The binder covered a surface of the bacterial ribonuclease VapC made up of two largely nonpolar loop segments and nearby helices bearing charged and polar side chains. It was a minibinder of 78 residues with two helices.

Target sequence: MPASAGAVNATRRERPKRSWRANGRRSRGLPLRVGVVDTGPLYAAVDRDDQDDDRCIDVLQSGGFRIVIPALVLAETSYLVGTRLGPRVEARFLKTLVGIDIRSPQGDDWTRIGELVDRYANFPLGGIDASVIALAERLHTDLVVTLDRRHFAAVRSKEGKAFRLLP

Starting binder: NNPYDHLSKKEKKENRKQYIEYLHDLQLQYKAFYALYMEAKALAGDPKEAERAEAFKKALKNLEKDMAEARKNIELLQ

Modelled complex:
Amino acid sequence: MPASAGAVNATRRERPKRSWRANGRRSRGLPLRVGVVDTGPLYAAVDRDDQDDDRCIDVLQSGGFRIVIPALVLAETSYLVGTRLGPRVEARFLKTLVGIDIRSPQGDDWTRIGELVDRYANFPLGGIDASVIALAERLHTDLVVTLDRRHFAAVRSKEGKAFRLLP
Amino acid sequence: NNPYDHLSKKEKKENRKQYIEYLHDLQLQYKAFYALYMEAKALAGDPKEAERAEAFKKALKNLEKDMAEARKNIELLQ
């Protein structure tokens, strides 16, 4: 039951959160799963008036995976929280990041991010979204947490595989 | 029986290391949320702060469940 208790999803709510293998996919005993989180779900989890607030909190607190936040996503989320919800809410959001796995682009990630933006220029796929994909590839996970299903559903990994999108 | 019995020793060691690191992260998260909970609870005369305290309390309960599950998996991966 890893991951879903992300600090971010708790900043506004004070809300809390309980599966065996029938076919080997959702049972206990699977390796710790990692999910890479996009800006949309993080912002929605902070903004109590957001229509997706409950869905995003449930996903981030499901206990089914450990969340990882790309550094560019964090920067964008903090900017949006501060400008839309005010500096007190932003300060509280930042305090919830203690113990959260936050990753910057490393090594060849910047090359990969550029390739993704170029490949999907007609969407367009922006650099922040591309960094979500590059990080998921580096961490060997297909799990992406996003509200932007139209863009992410069209993106394929290096191996040509679709990502699993939540919620 | 033990759901990790199909894993090699190397695989068990790697998965166990990941869960230990995850447990340490959860403990840090718990400490931070506990402080936020206590701050909001002290101000719960304000309805907005009371709502925040309830949300932080729920987050603490979720973290307790996640820590317990992580400890269980660490034990199974020995």
């Amino acid at each position: 039951m890893p991951a879903s208790a992300g600090a971010v999803n708790a900043t506004r709510r004070e809300r809390p959160k309980r599966s065996w293998r029938a076919n080997g996919r959702r049972s206990r005993g699977l390796p710790l799963r990692v999910g890479v989180v996009d800006t949309g779900p993080l912002y929605a989890a902070v903004d109590r008036d957001d229509q997706d607030d409950d869905r995003c909190i449930d996903v981030l607190q499901s206990g089914g995976f450990r969340i990882v936040i790309p550094a560019l996503v964090l920067a964008e989320t903090s900017y949006l929280v501060g400008t839309r919800l005010g500096p007190r809410v932003e300060a509280r959001f930042l305090k919830t990041l203690v113990g959260i796995d936050i990753r910057s682009p490393q090594g060849d990630d910047w090359t990969r991010i550029g390739e993704l933006v170029d490949r999907y220029a007609n969407f367009p796929l922006g650099g922040i979204d591309a960094s979500v994909i590059a990080l998921a590839e580096r961490l060997h996970t297909d799990l992406v947490v996003t509200l932007d299903r139209r863009h992410f559903a069209a993106v394929r990994s290096k191996e040509g595989k679709a990502f699993r999108l939540l919620p | 029986n033990n759901p990790y019995d199909h894993l090699s020793k190397k695989e068990k060691k790697e998965n166990r290391k990941q869960y230990i690191e995850y447990l340490h992260d959860l403990q840090l998260q718990y400490k931070a949320f506990y402080a936020l909970y206590m701050e909001a609870k002290a101000l719960a005369g304000d309805p907005k702060e009371a709502e925040r305290a309830e949300a932080f309390k729920k987050a603490l309960k979720n973290l307790e469940k996640d820590m317990a599950e992580a400890r269980k998996n660490i034990e199974l991966l020995q």

All structures and binding outcomes described here were computed rather than measured. Each round made replacements in the template, the best design up to that point.

## Round 1: D66→Q

Binder D66, in helix 2, only grazed target M1. Its replacement with glutamine was predicted to reduce affinity sharply relative to the starting template. No reliable bound arrangement emerged, which so slight a contact did not explain.

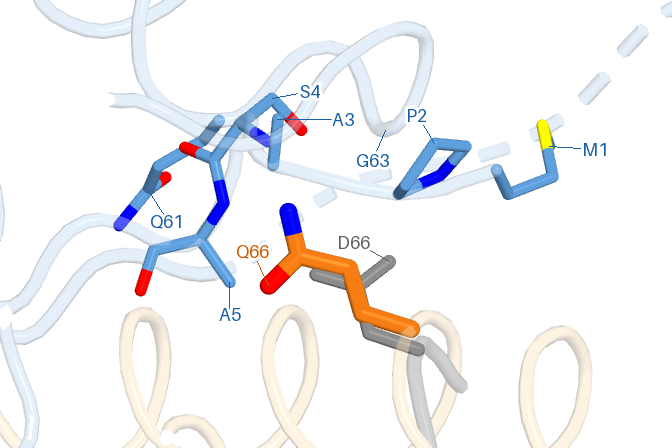
D66→Q near target M1, P2 and Q61, with the old side chain gray, the new one orange and target residues blue. These views use one predicted model apiece and draw its polar contacts as dashes; the description keeps to bonds found in a majority of the models.

## Round 2: Y22→M, L36→Q, K65→Y

In helix 1, Y22 lay against target P2, A3, L32 and R66 and hydrogen-bonded to the A3 backbone, while L36 rested on target K95. K65, in helix 2, had no stable partner. Once all three were replaced, the binder was expected to grip far more loosely than the template. It could not be placed with confidence. Losing the ring or the leucine's nonpolar surface may have mattered, but neither change was isolated.

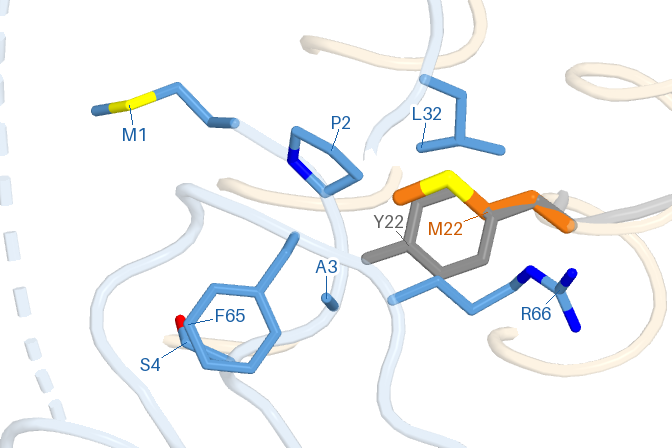
Y22→M with target A3, L32 and R66.

## Round 3: K48→M, F56→Q

In helix 2, K48 made no lasting contact, whereas F56 nestled against target A10, T11 and R92. Introducing methionine and glutamine gave a steep decline in predicted binding. The model found no dependable complex, plausibly because a polar amide could not reproduce the phenyl ring's packing, although K48→M may have contributed.

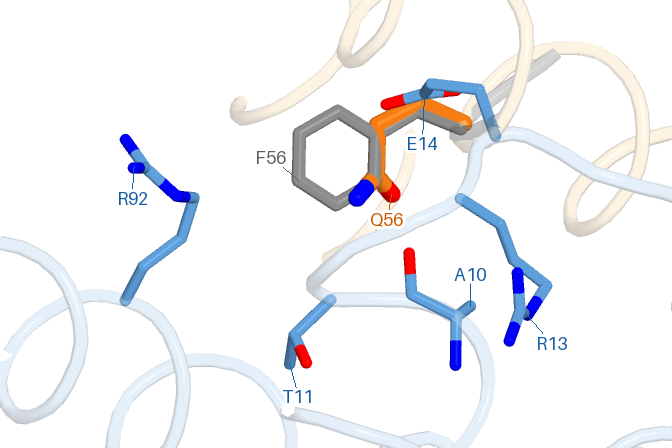
F56→Q with target A10, T11 and R92.

## Round 4: F33→H

Binder F33, in helix 1, touched target A7, A10 and T96. Computed affinity with histidine there was severely compromised. The binding geometry became uncertain, suggesting that the smaller, more polar ring suited this patch poorly in this template.

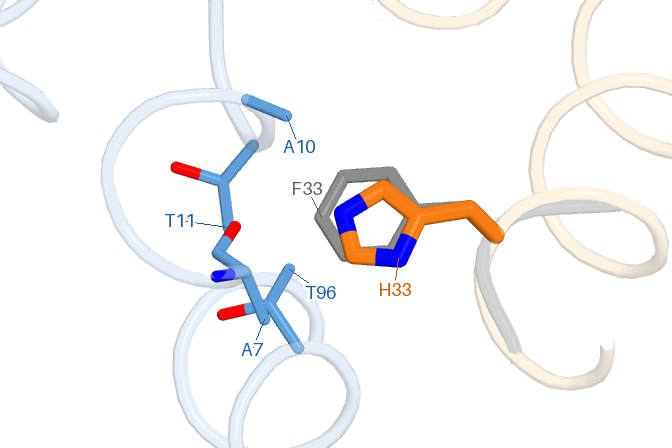
F33→H with target A7, A10 and T96.

## Round 5: K57→R

Binder K57, in helix 2, had no persistent contact with the target. Arginine, which keeps the positive charge, was predicted to enhance affinity, and the variant became the template. The binder shifted on the target, but R57 also lacked a steady partner, so its contacts did not explain the gain.

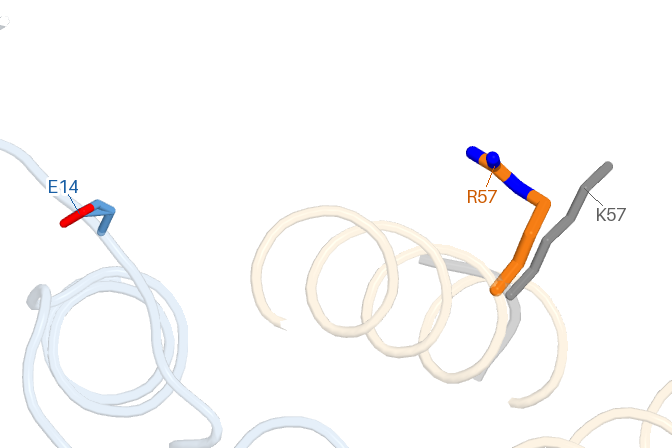
K57→R with target E14.

## Round 6: D66→Q

In the new template, binder D66 brushed target Q61. With glutamine in its place, the modelled grip was much looser. No convincing complex formed, and the marginal contact again offered no reason.

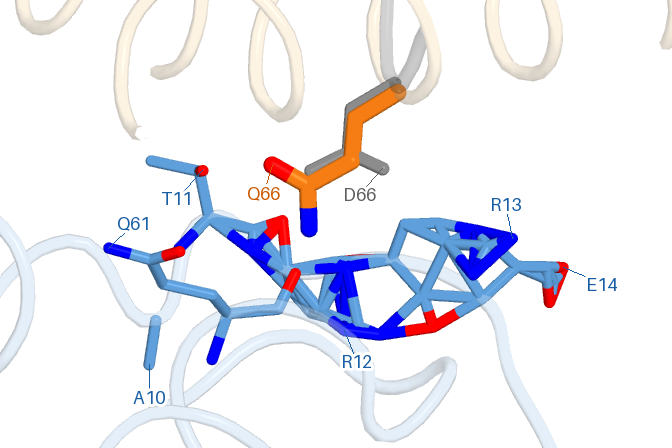
D66→Q with target R12, R13 and Q61.

## Round 7: Q29→W

Binder Q29, in helix 1, hydrogen-bonded to the backbone of target G99 and fitted against G99 and I100. Introducing tryptophan produced a large decline in computed binding. The binder had no well-defined position, probably because the bulky indole could not mimic the slender amide's fit to the loop backbone.

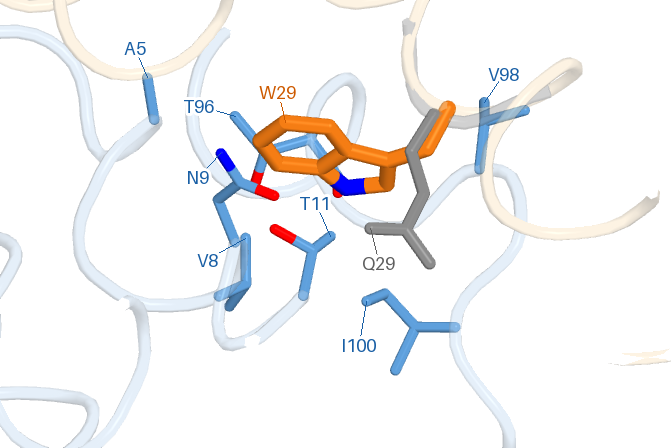
Q29→W with target T96, V98 and I100.

## Round 8: F33→K, D66→Q

Binder F33 now contacted target A5 and T96, and D66 still skimmed target Q61. Predicted affinity for the double replacement was improved, and both changes entered the template. The binder moved, with K33 lying against target T96, presumably through its methylene chain, and Q66 just reaching target Q61. Since D66→Q alone had fared badly in the same template, K33 made the difference in this pairing, though the contacts did not show how.

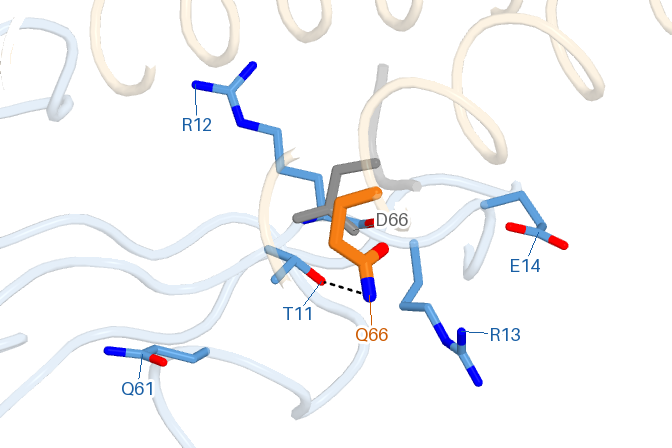
D66→Q with target R12, R13, E14 and Q61.

## Round 9: N15→L, K33→F, R52→L

In helix 1, N15 touched target P31 and K33 touched target T96. In helix 2, R52 pressed against the like-charged target R92. Together, the replacements were predicted to roughly preserve affinity, and the template was kept. In a shifted arrangement, binder L15 met target P31, F33 met target G6 and T96, and L52 met target R92. Relief of charge repulsion may have offset a cost elsewhere, but the effects were not separable.

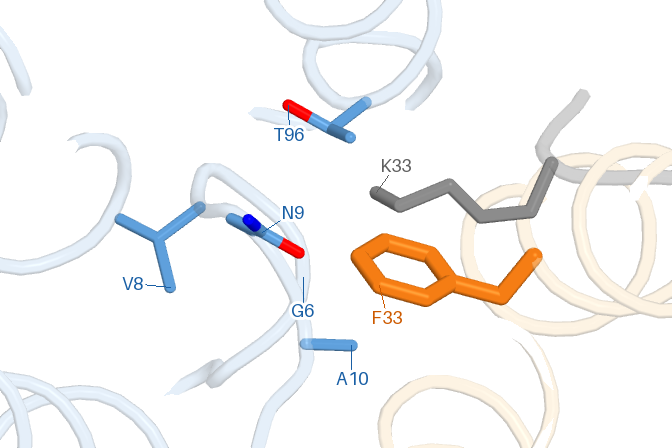
K33→F with target G6 and T96.

## Round 10: Y22→E, R57→K, Q66→Y

Binder Y22 leaned on target L32, R57 had no regular partner, and Q66 lightly touched target Q61. Once these were replaced, the binder was expected to hold far more loosely than the template. No trustworthy placement was found. A carboxylate would be a poor neighbour for the target's leucine, although reversing the earlier gain at position 57 or enlarging position 66 could also have hurt.

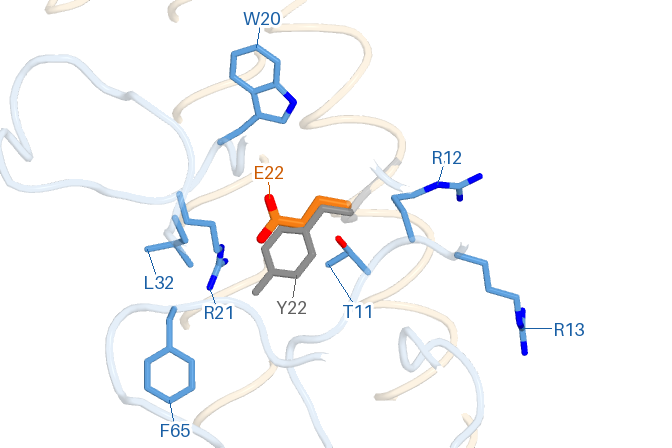
Y22→E with target L32 and F65.

## Round 11: E54→Y

Binder E54, in helix 2, made no sustained contact. Introducing tyrosine gave essentially no shift in predicted binding, and it was not carried forward. Y54 likewise stayed clear of the target, consistent with a position outside the interface, although the binder moved and its L36 lost contact with target T96.

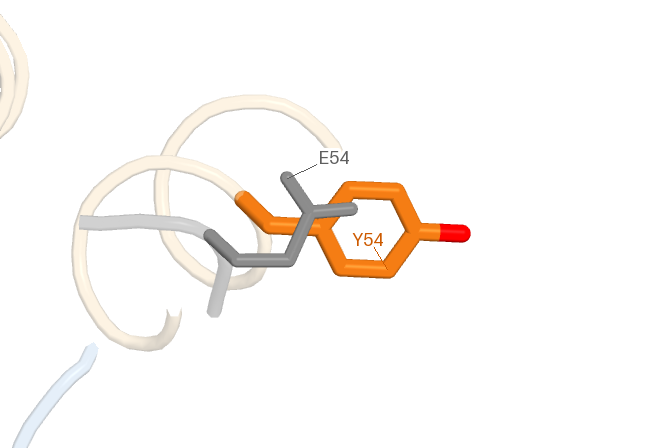
E54→Y, with no target residue near enough to be drawn.

## Round 12: R52→A, R57→L, N73→M

All three positions lay in helix 2, where R52 crowded target R92 and neither R57 nor N73 engaged the target steadily. Computed affinity was improved, and the triple variant became the template. After the binder resettled, A52 only grazed target R92, M73 brushed target G29 and L30, and L57 remained without a partner. Binder F56 gained packing against target R92, and binder K58 formed a salt bridge with target D58. Removing a bulky positive neighbour plausibly made R92 easier to engage, but no single replacement could be credited.

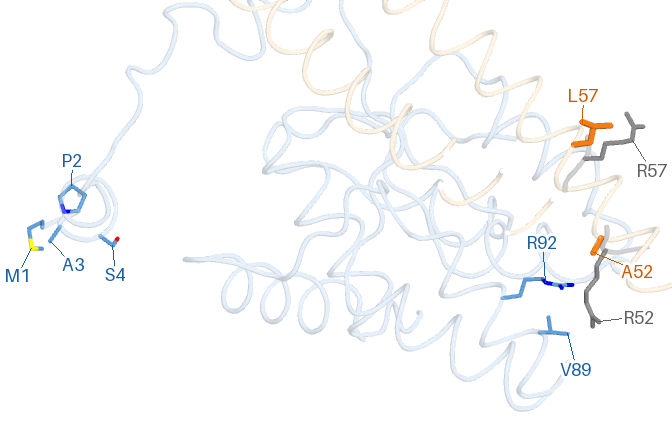
R52→A and R57→L with target V89, R92 and the N-terminal residues.

## Round 13: Y22→W, E49→H

Binder Y22 sat against target L32 and R66, and E49, in helix 2, formed a salt bridge with target R92. The two replacements were predicted to reduce affinity greatly. The complex was no longer well defined. Histidine, being mostly neutral, would forfeit the salt bridge, and tryptophan may have been too large for the tyrosine's site. Either could account for the loss.

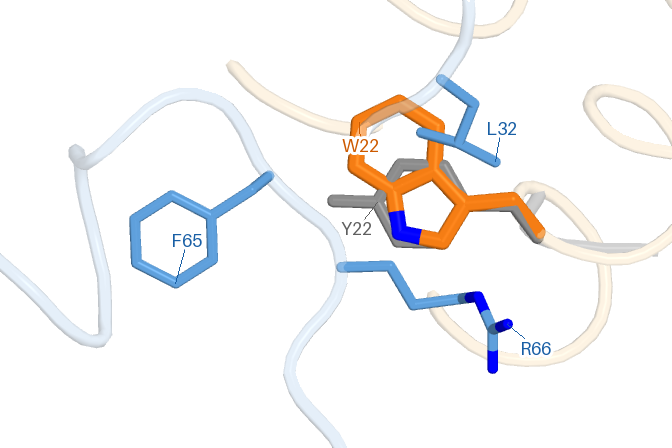
Y22→W with target L32, F65 and R66.

## Round 14: Q29→Y

Binder Q29 still touched target G99 and I100 and hydrogen-bonded to the G99 backbone. With tyrosine there, the modelled grip was far weaker than the template's. Y29 covered the same residues but lacked the hydrogen bond. The binder also shifted, its Q66 gaining a hydrogen bond to the target Q61 backbone and its K58 losing the salt bridge to target D58. As with tryptophan, aromatic bulk apparently could not substitute for the amide.

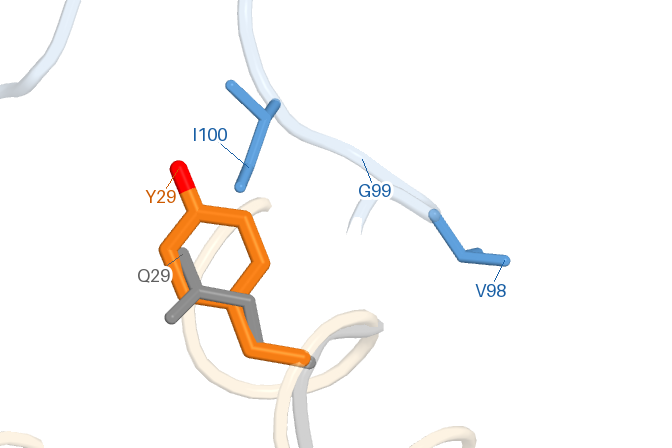
Q29→Y with target V98, G99 and I100.

## Round 15: H6→Q, L36→Y, F56→Q

H6, in the binder's N-terminal loop, rested on target R28, L36 on target K95 and T96, and F56 on target R92. Introducing the three replacements brought a large decline in predicted binding. In the altered complex, Q6 had no stable contact, Y36 lay against target A3, S4 and R92, and Q56 scarcely reached target A3. Binder Q29 and K33 also lost their packing on target I100 and T96, respectively. The combination seemed to disturb helix 1's fit, though the individual contributions were unresolved.

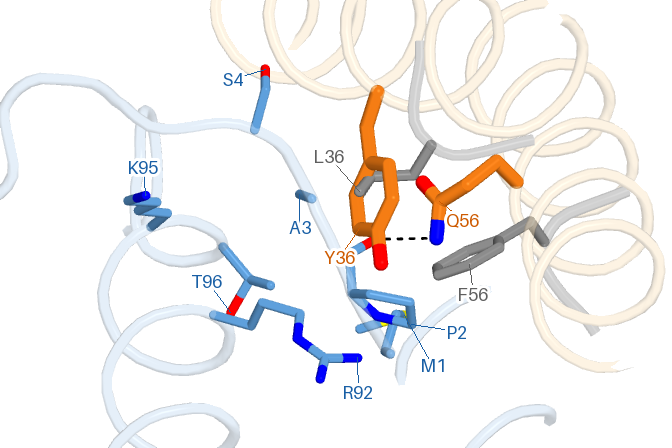
L36→Y and F56→Q with target A3, S4, R92, K95 and T96.

## Round 16: E49→R

Binder E49 was paired with target R92 in a salt bridge. Predicted affinity after this charge reversal was heavily compromised, and the template stood. No credible bound arrangement remained, most likely because attraction to R92 had turned into repulsion.

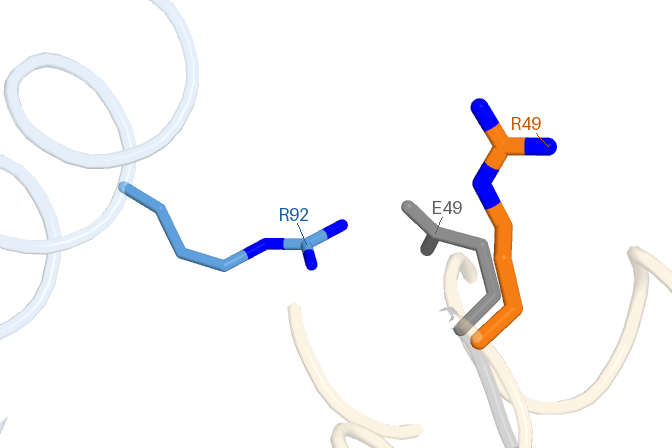
E49→R with target R92.

## The final design and the target's preferences

The design from round 12 ranked best overall and was predicted to bind far better than the start. It differed from the start by F33→K, R52→A, K57→L, D66→Q and N73→M, and its interface was modelled with confidence.

Final binder: NNPYDHLSKKEKKENRKQYIEYLHDLQLQYKAKYALYMEAKALAGDPKEAEAAEAFLKALKNLEKQMAEARKMIELLQ

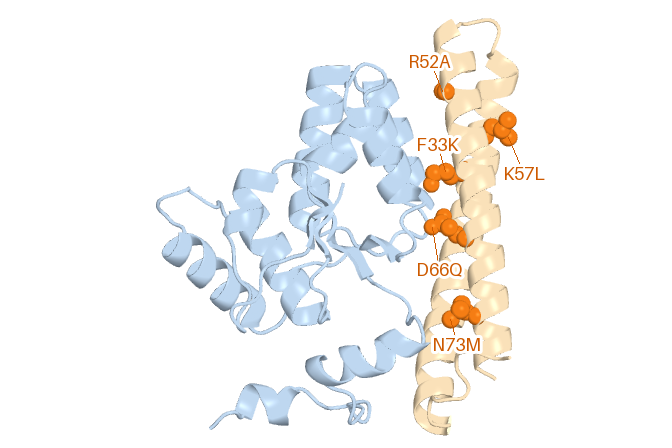
The whole final complex, with the target pale blue, the binder pale orange and side chains that differ from the start as orange spheres.

On binder helix 1, the predictions favored glutamine at position 29, whose amide hydrogen-bonded to the target G99 backbone, flanked by nonpolar L28, A32 and L36 along the target's K95–I100 stretch. They also favored keeping Y22 against target L32 and R66, although Y22 and L36 were changed only alongside other residues. Position 33, against target T96, accepted lysine or phenylalanine depending on the rest of the sequence.

On helix 2, the favored design complemented target R92 with an acid at position 49, a phenyl ring at 56 and a small neutral residue at 52, the last two supported only by combined replacements. Binder E51 and K58 paired with the opposite charges of target R48 and D58, and binder N62 hydrogen-bonded to target Q61, though these three were never varied.

The predictions disfavored large aromatics at binder position 29, positive charge at 49 and, in the starting design, histidine at 33. Positions 57 and 66 altered computed binding despite little or no contact, so changes at such sites were best judged in the template that would carry them.